User: A phenylalanine in the target's first helix sits at the heart of this site, ringed by binder side chains. The target is an FeS cluster biogenesis domain-containing protein from Brevibacillus, possibly just one domain of it.

Target sequence: MIVLSAAFQALYAIMKEMMHSACWKIMRRVASNMIVKVTKEAEERMASTDKPIRINGELVGGCGMNVEYTLWWDSQGPEDEVYQVDSLTFLIDRETIAYIGSDLLTIDYRAQQGFRMVTPQQILAYGLQLKERWS

Starting minibinder, 69 residues: PSEADYAFNNRAVARLVEKMGTEGLARFIAKNGPYVALRNILREFTDDEEEIRARISQIFEMLEEYYAQ

In silico complex, binder last:
């Protein structure tokens, strides 16, 4: 039996409904120490701009683990974690980091597939294009 | 996690609850999520962002262990 301090038990009481959620595993991953890498092929196709690149994830289908990812040039917002990778700057908000749910995210590029988001466990997305958010 | 890690994490959580109160903390977490609350308080203890992330993960693990029993 784990005995927690009174303060810890108060935190538990606040969070217990959240911890019962089917989404908890996804939400929990926000605390991961994610590393972002980019392959040379992807960097070459992104390096023509000095604008930061947003990696955005949106949960679709409720808590069913379906996430729709997009890449676009953007400006940093208050919820963003900033990743300086080679010549590139990536912006990833905490919600999207939780959806990725991996300690390592690699951005690569394949002819005929475009940009891909790859982790050691799976390919999260492919067929991505870097675009203007407002265009 | 070591006995020293548990002691540190307990101190950080105690400071968070002391600073915000339980009702205020509940409202903050509902609005911003638990990660932001923990990160903000842990920044009062250390400037090492990797340590902060590790501490948050440990705190979640401690909560999960308590929930599971």
């Amino acid at each position: 039996m784990i005995v927690l301090s009174a303060a810890f038990q108060a935190l538990y009481a606040i969070m217990k409904e959240m911890m019962h959620s089917a989404c908890w595993k996804i939400m929990r991953r926000v605390a991961s120490n994610m590393i972002v890498k980019v392959t040379k092929e992807a960097e070459e196709r992104m390096a023509s701009t000095d604008k930061p690149i947003r990696i955005n994830g949106e949960l679709v289908g409720g808590c069913g683990m379906n996430v729709e990812y997009t890449l676009w040039w953007d400006s940093q917002g208050p919820e963003d974690e900033v990743y300086q990778v080679d010549s590139l700057t990536f912006l990833i908000d905490r919600e999207t980091i939780a959806y990725i749910g991996s300690d390592l995210l690699t951005i690569d590029y394949r002819a005929q597939q475009g940009f891909r988001m790859v982790t050691p466990q799976q390919i999260l997305a492919y067929g991505l294009q870097l675009k203007e958010r407002w265009s | 996690p070591s006995e020293a890690d548990y002691a540190f994490n307990n101190r950080a959580v105690a400071r968070l609850v002391e600073k915000m109160g339980t009702e205020g903390l509940a409202r903050f977490i509902a609005k911003n999520g638990p990660y932001v609350a923990l990160r903000n308080i842990l920044r009062e203890f250390t400037d090492d962002e990797e340590e902060i992330r590790a501490r948050i993960s440990q705190i979640f693990e401690m909560l999960e262990e308590y929930y599971a029993q």

How do they fit together?

Advisor: That phenylalanine is the target's F8. With L11, Y12, I14 and M15, it forms a hydrophobic face for the binder's four helices, while the target's R28 and E81 offer salt bridges. Every structure and outcome here comes from prediction, with no binding measured.

User: Take Y to F at position 35 and L to V at position 63, in the binder's third and fourth helices. Would it bind weaker than the starting design, or stronger?

Advisor: Weaker, the prediction says, with no reliable pose. Binder Y35 rests on the target's A31, and L63 lies among its F8, L11, Y12, M15 and M19. Shorter valine may underfill that patch, though the lost tyrosine hydroxyl could also matter.

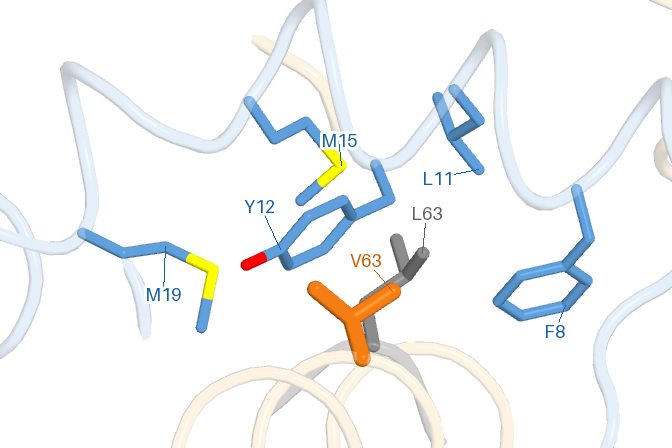
L to V at position 63 near target F8, L11, Y12, M15 and M19, with the old side chain gray, the new one orange and target residues blue. Only one of the repeated predictions is pictured each time, with dashes for its possible hydrogen bonds; only those that persist from model to model count as bonds in the text.

User: Does Y to D at position 35, with M to W at position 62 in helix 4, retain, exceed or fall short of the starting design's binding?

Advisor: It is predicted to retain it. Aspartate trades packing on the target's A31 for a salt bridge with its R94. Tryptophan keeps methionine's contact with target F8 and also reaches I2. The new contacts bring no clear advantage, so the starting design remains the current lead.

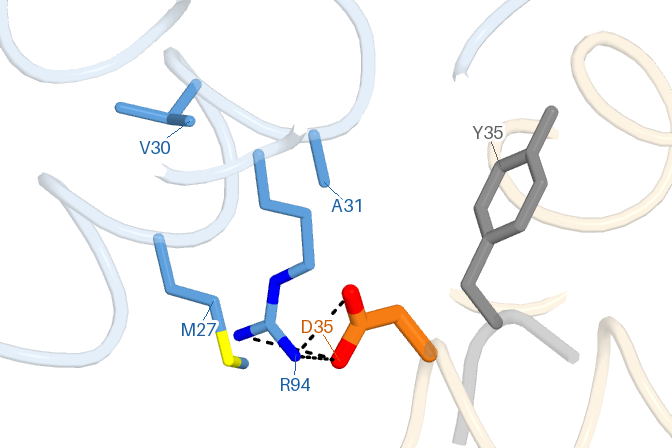
Y to D at position 35, with target M27, V30, A31 and R94.

User: Does binding rise after P to L at position 34 and L to I at position 38, both in helix 3?

Advisor: No, predicted binding falls, and the placement becomes uncertain. Binder P34 nestles against the target's M15 and M18, while L38 only grazes its L11. Both replacements are hydrophobic, so shape may be the problem: leucine lacks proline's compact, rigid ring, and isoleucine branches closer to the backbone.

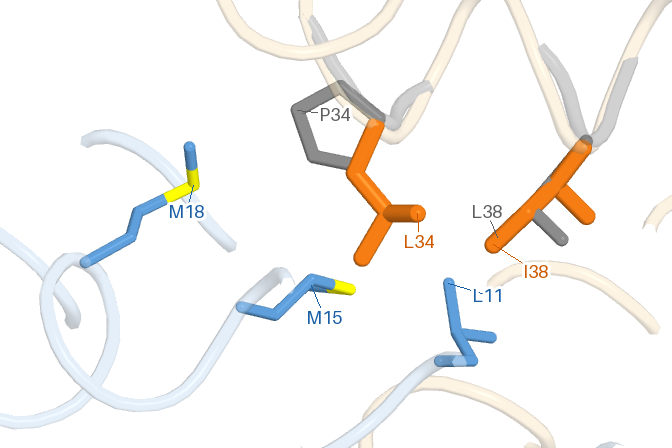
P to L at position 34 and L to I at position 38, overlaid on the lead's pose by target L11, M15 and M18.

User: How would E to Q at position 61, in helix 4, and Q to D at position 69, in the tail, change engagement?

Advisor: They weaken modelled engagement, leaving no dependable pose. Glutamine lacks the charge for binder E61's salt bridge with target R28. Binder Q69 touches target I2 and hydrogen bonds to its backbone, which shorter aspartate may fail to do. Either change could be responsible.

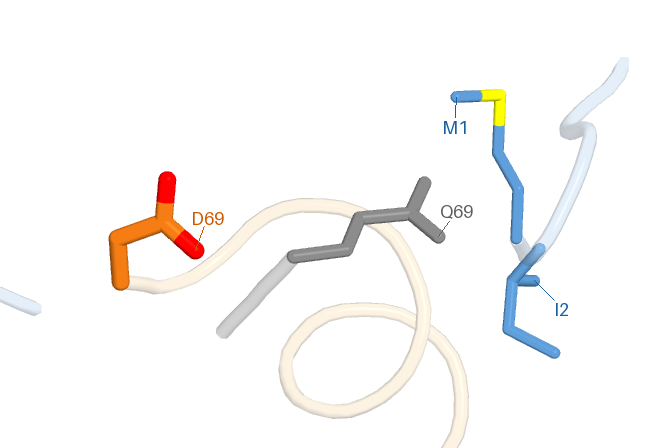
Q to D at position 69, overlaid on the lead's pose beside target M1 and I2.

User: With I to W at position 56, in helix 4, and Q to W at position 69, is binding weaker or stronger?

Advisor: Most likely weaker, as the model cannot settle on a pose. Binder I56 has no consistent target contact, and tryptophan may be too bulky there. The glutamine that hydrogen bonds to target I2 is also gone again, though neither mutation appears alone.

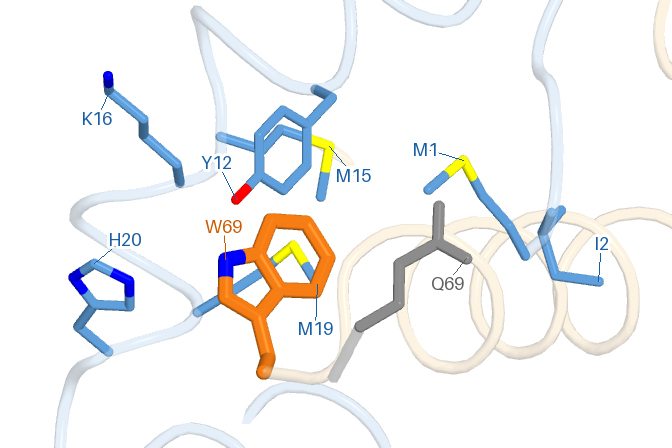
Q to W at position 69, overlaid on the lead's pose near target M1, I2, Y12 and M19.

User: Can Y to M at position 35 and R to Q at position 39, both in helix 3, match the current lead?

Advisor: The design is predicted to fall short, with no clear placement. Methionine replaces the ring resting on target A31, and neutral glutamine cannot reproduce binder R39's salt bridge with target E81. That charge pair may help hold this edge of the interface.

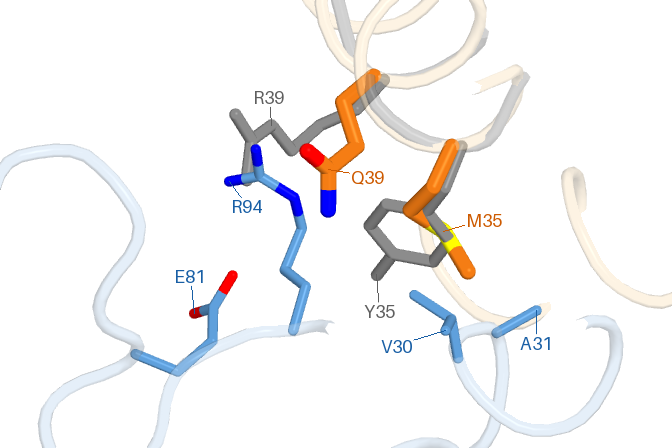
Y to M at position 35 and R to Q at position 39, overlaid on the lead's pose near target A31, E81 and R94.

User: Does binding rise with I to Y at position 29, in helix 2, and R to T at position 53, in helix 4?

Advisor: No, it is expected to fall, and no trustworthy pose emerges. Binder I29 sits against target I14, where a larger, partly polar tyrosine may fit poorly. Binder R53 only brushes the target's A31, S32 and E81, but threonine gives up its reach and charge.

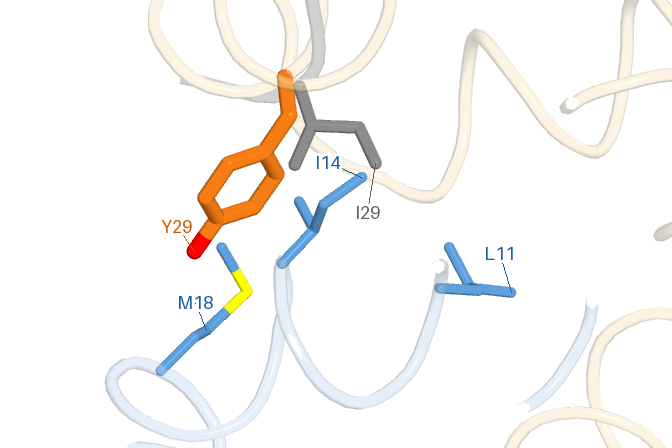
I to Y at position 29, overlaid on the lead's pose by target L11, I14 and M18.

User: What happens to engagement with Y to F at position 35 and Y to N at position 67, late in helix 4?

Advisor: It weakens in the prediction, and the pose is unresolved. Binder Y67 covers the target's Y12, M19 and H20, largely nonpolar company that may not suit asparagine. But both designs with F35 fare worse, so position 67 need not be the cause.

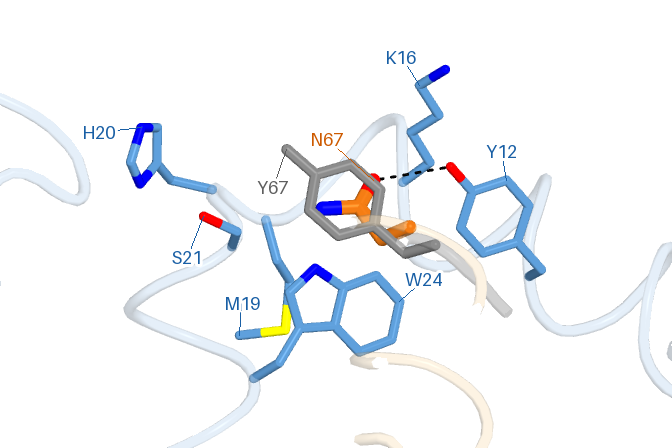
Y to N at position 67, with target Y12, M19, H20 and W24.

User: Would Y to R at position 35, with E to W at position 64 in helix 4, bind weaker or stronger?

Advisor: Weaker, going by the model, which finds no convincing pose. Binder E64 lies against target M19, hydrogen bonds to W24 and pairs with R28. Tryptophan cannot replace that carboxylate. Arginine at position 35 might also repel the target's nearby R94.

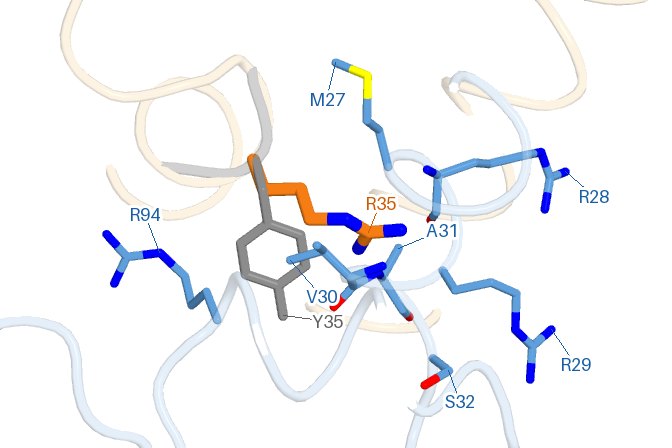
Y to R at position 35, overlaid on the lead's pose near target R28, A31 and R94.

User: Does E to D at position 61, with Y to A at position 67, retain, exceed or fall short of the current lead's binding?

Advisor: It exceeds it in the prediction and becomes the current lead. Aspartate keeps the salt bridge with target R28, which gains a hydrogen bond from binder S57. Alanine still touches target Y12 but gives up M19 and H20, while binder Y66 picks up target Q9. A shorter acid and a small, helix-favoring residue may seat helix 4 better, though their shares are unclear.

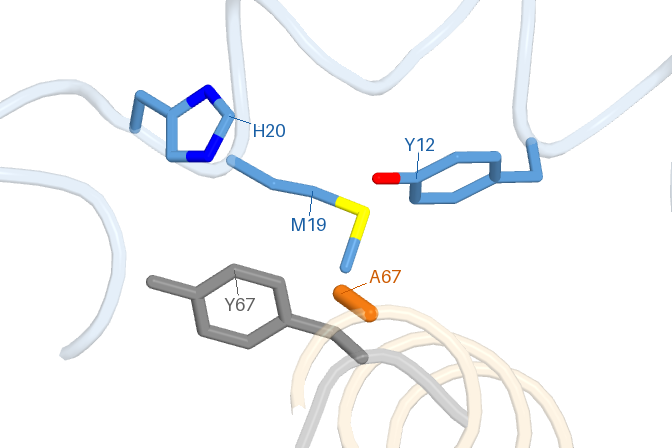
Y to A at position 67, with target Y12, M19 and H20.

User: From there, does binding rise after L to I at position 25, in helix 2, and I to W at position 59, in helix 4?

Advisor: No, computed binding falls. Position 25 still meets target I14, and position 59 still meets F8. Contacts shift elsewhere: binder N9 gains target F8 and I29 gains M18, but binder Y6, N10 and V17 lose packing on the target's I2, F8 and A7, respectively. The bulky tryptophan may be nudging helix 1 aside.

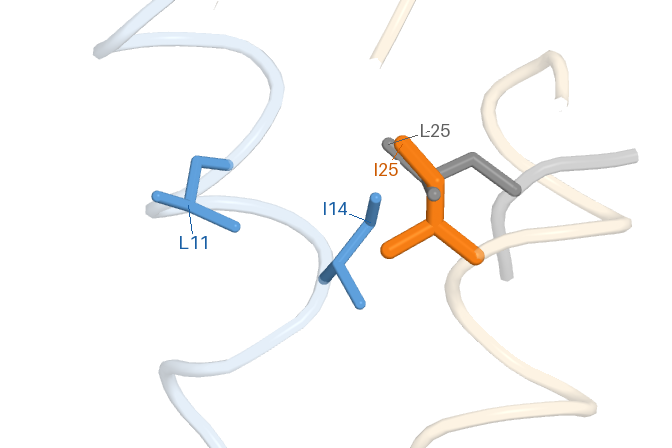
L to I at position 25, with target L11 and I14.

User: How would E to S at position 50 and M to R at position 62, both in helix 4, affect engagement?

Advisor: They strengthen predicted engagement, and this design becomes the current lead. Position 50 has no stable target contact before or after. Arginine lies against the target's I2 and F8 as methionine does, presumably using its hydrocarbon stem. Binder V17, I29 and P34 gain packing on target A10, M18 and M27, respectively, while some packing elsewhere is lost. The mutated residues' own contacts do not explain the gain.

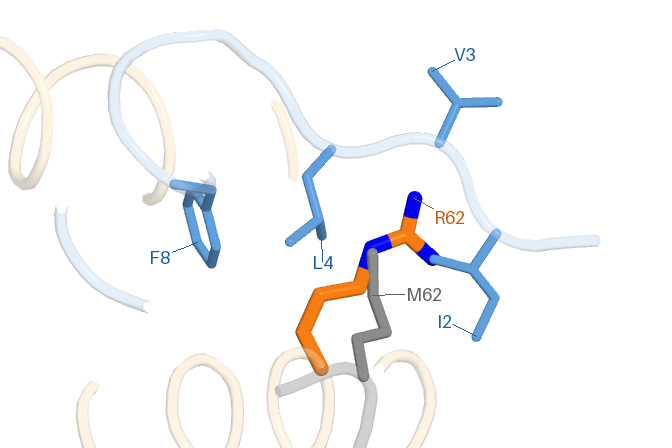
M to R at position 62, with target I2, V3, L4 and F8.

User: Is binding weaker or stronger with R to M at position 62 and A to E at position 67?

Advisor: Much weaker, the model suggests, with no credible pose. Methionine already contacts target I2 and F8 in an earlier lead, so suspicion falls more on glutamate. It puts a charge where alanine touches target Y12, in a largely nonpolar patch.

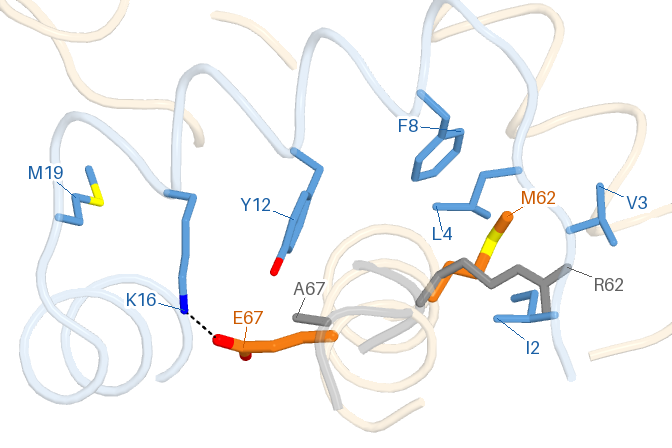
R to M at position 62 and A to E at position 67, near target I2, F8, Y12 and M19.

User: How does A to Y at position 54, with F to I at position 60, both in helix 4, compare with the current lead?

Advisor: Its predicted binding far exceeds the lead's, so it takes over. Position 54 goes from no lasting contact to skimming target N33. Isoleucine keeps phenylalanine's contacts with the target's W24, M27 and R28 but releases M15 and A31. Binder I29 and L38 now reach target M15, and S50's backbone hydrogen bonds to N33, though binder Y35, R43 and S57 lose contacts. The smaller residue may let the helices settle closer, but neither mutation is isolated.

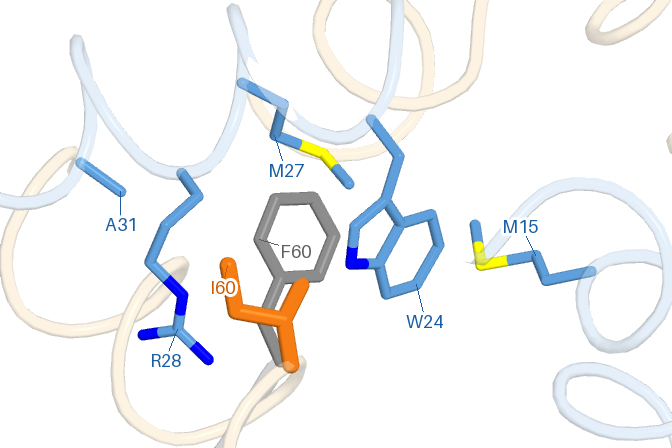
F to I at position 60, with target M15, W24, M27, R28 and A31.

User: Does binding rise after R to N at position 43, in helix 3, and L to W at position 63?

Advisor: No, it drops sharply in the prediction, with no secure placement. Binder R43 makes only glancing contact with the target's Q76 and D80, whereas L63 sits against its F8, L11 and Y12. Crowding by tryptophan seems the likelier cause, though losing arginine's charge could contribute.

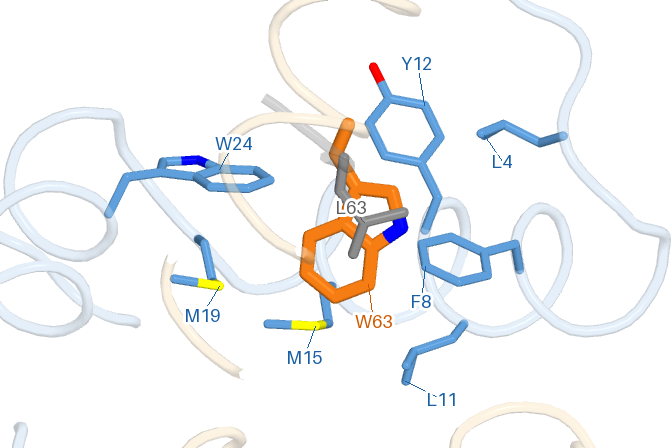
L to W at position 63, overlaid on the lead's pose among target F8, L11, Y12 and M15.

User: How would R to L at position 62 and L to F at position 63 change engagement?

Advisor: Predicted engagement stays about the same, so the current lead stands. Leucine keeps arginine's packing on target L4 and F8 but loses its hydrogen bond to V3's backbone. Phenylalanine adds target L4 and M15 to position 63's contacts. Binder Y6 gains contacts while V17, I29 and L38 lose some, so the changes may cancel.

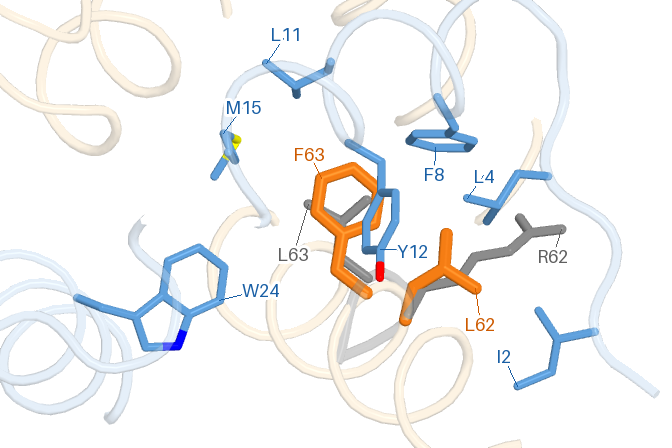
R to L at position 62 and L to F at position 63, with target L4, F8, L11, Y12 and M15.

User: Which design is best overall, and what does this target want?

Advisor: The best carries S50, Y54, I60, D61, R62 and A67, and is predicted to bind far better than the start, with a confidently modelled interface.

Final sequence: PSEADYAFNNRAVARLVEKMGTEGLARFIAKNGPYVALRNILREFTDDESEIRYRISQIIDRLEEYAAQ

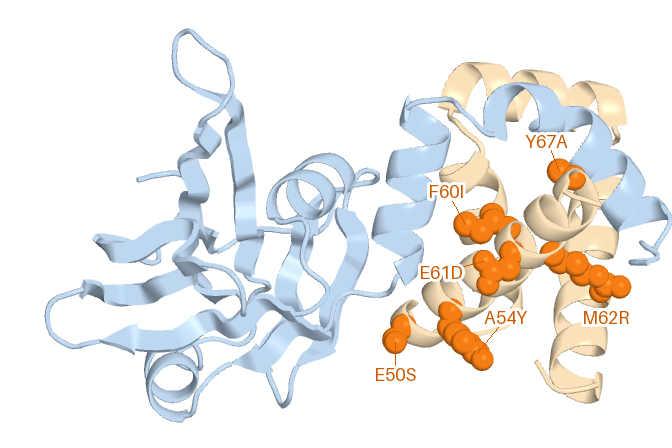
The final complex, with the target pale blue, the binder pale orange and side chains changed from the start as orange spheres.

Advisor: Because mutations come in pairs, single-position preferences are inferences. The predictions favor moderately sized hydrophobic side chains at binder positions 13, 25, 29, 59 and 63, covering the target's F8, L11, Y12 and I14, with proline at 34 against its methionines. Position 63 appears to accept leucine or phenylalanine. They also favor isoleucine at 60 beside target W24, alanine at 67, and a long side chain at 62, with arginine in the best design.

Around that core, they favor acids at binder positions 61 and 64 facing target R28, arginines at 39 and 53 facing target E81, tyrosine or aspartate at 35, and glutamine at 69 by target I2. They disfavor removing those salt bridges, tryptophan at 56, 59 or 63, valine at 63, and asparagine or glutamate at 67.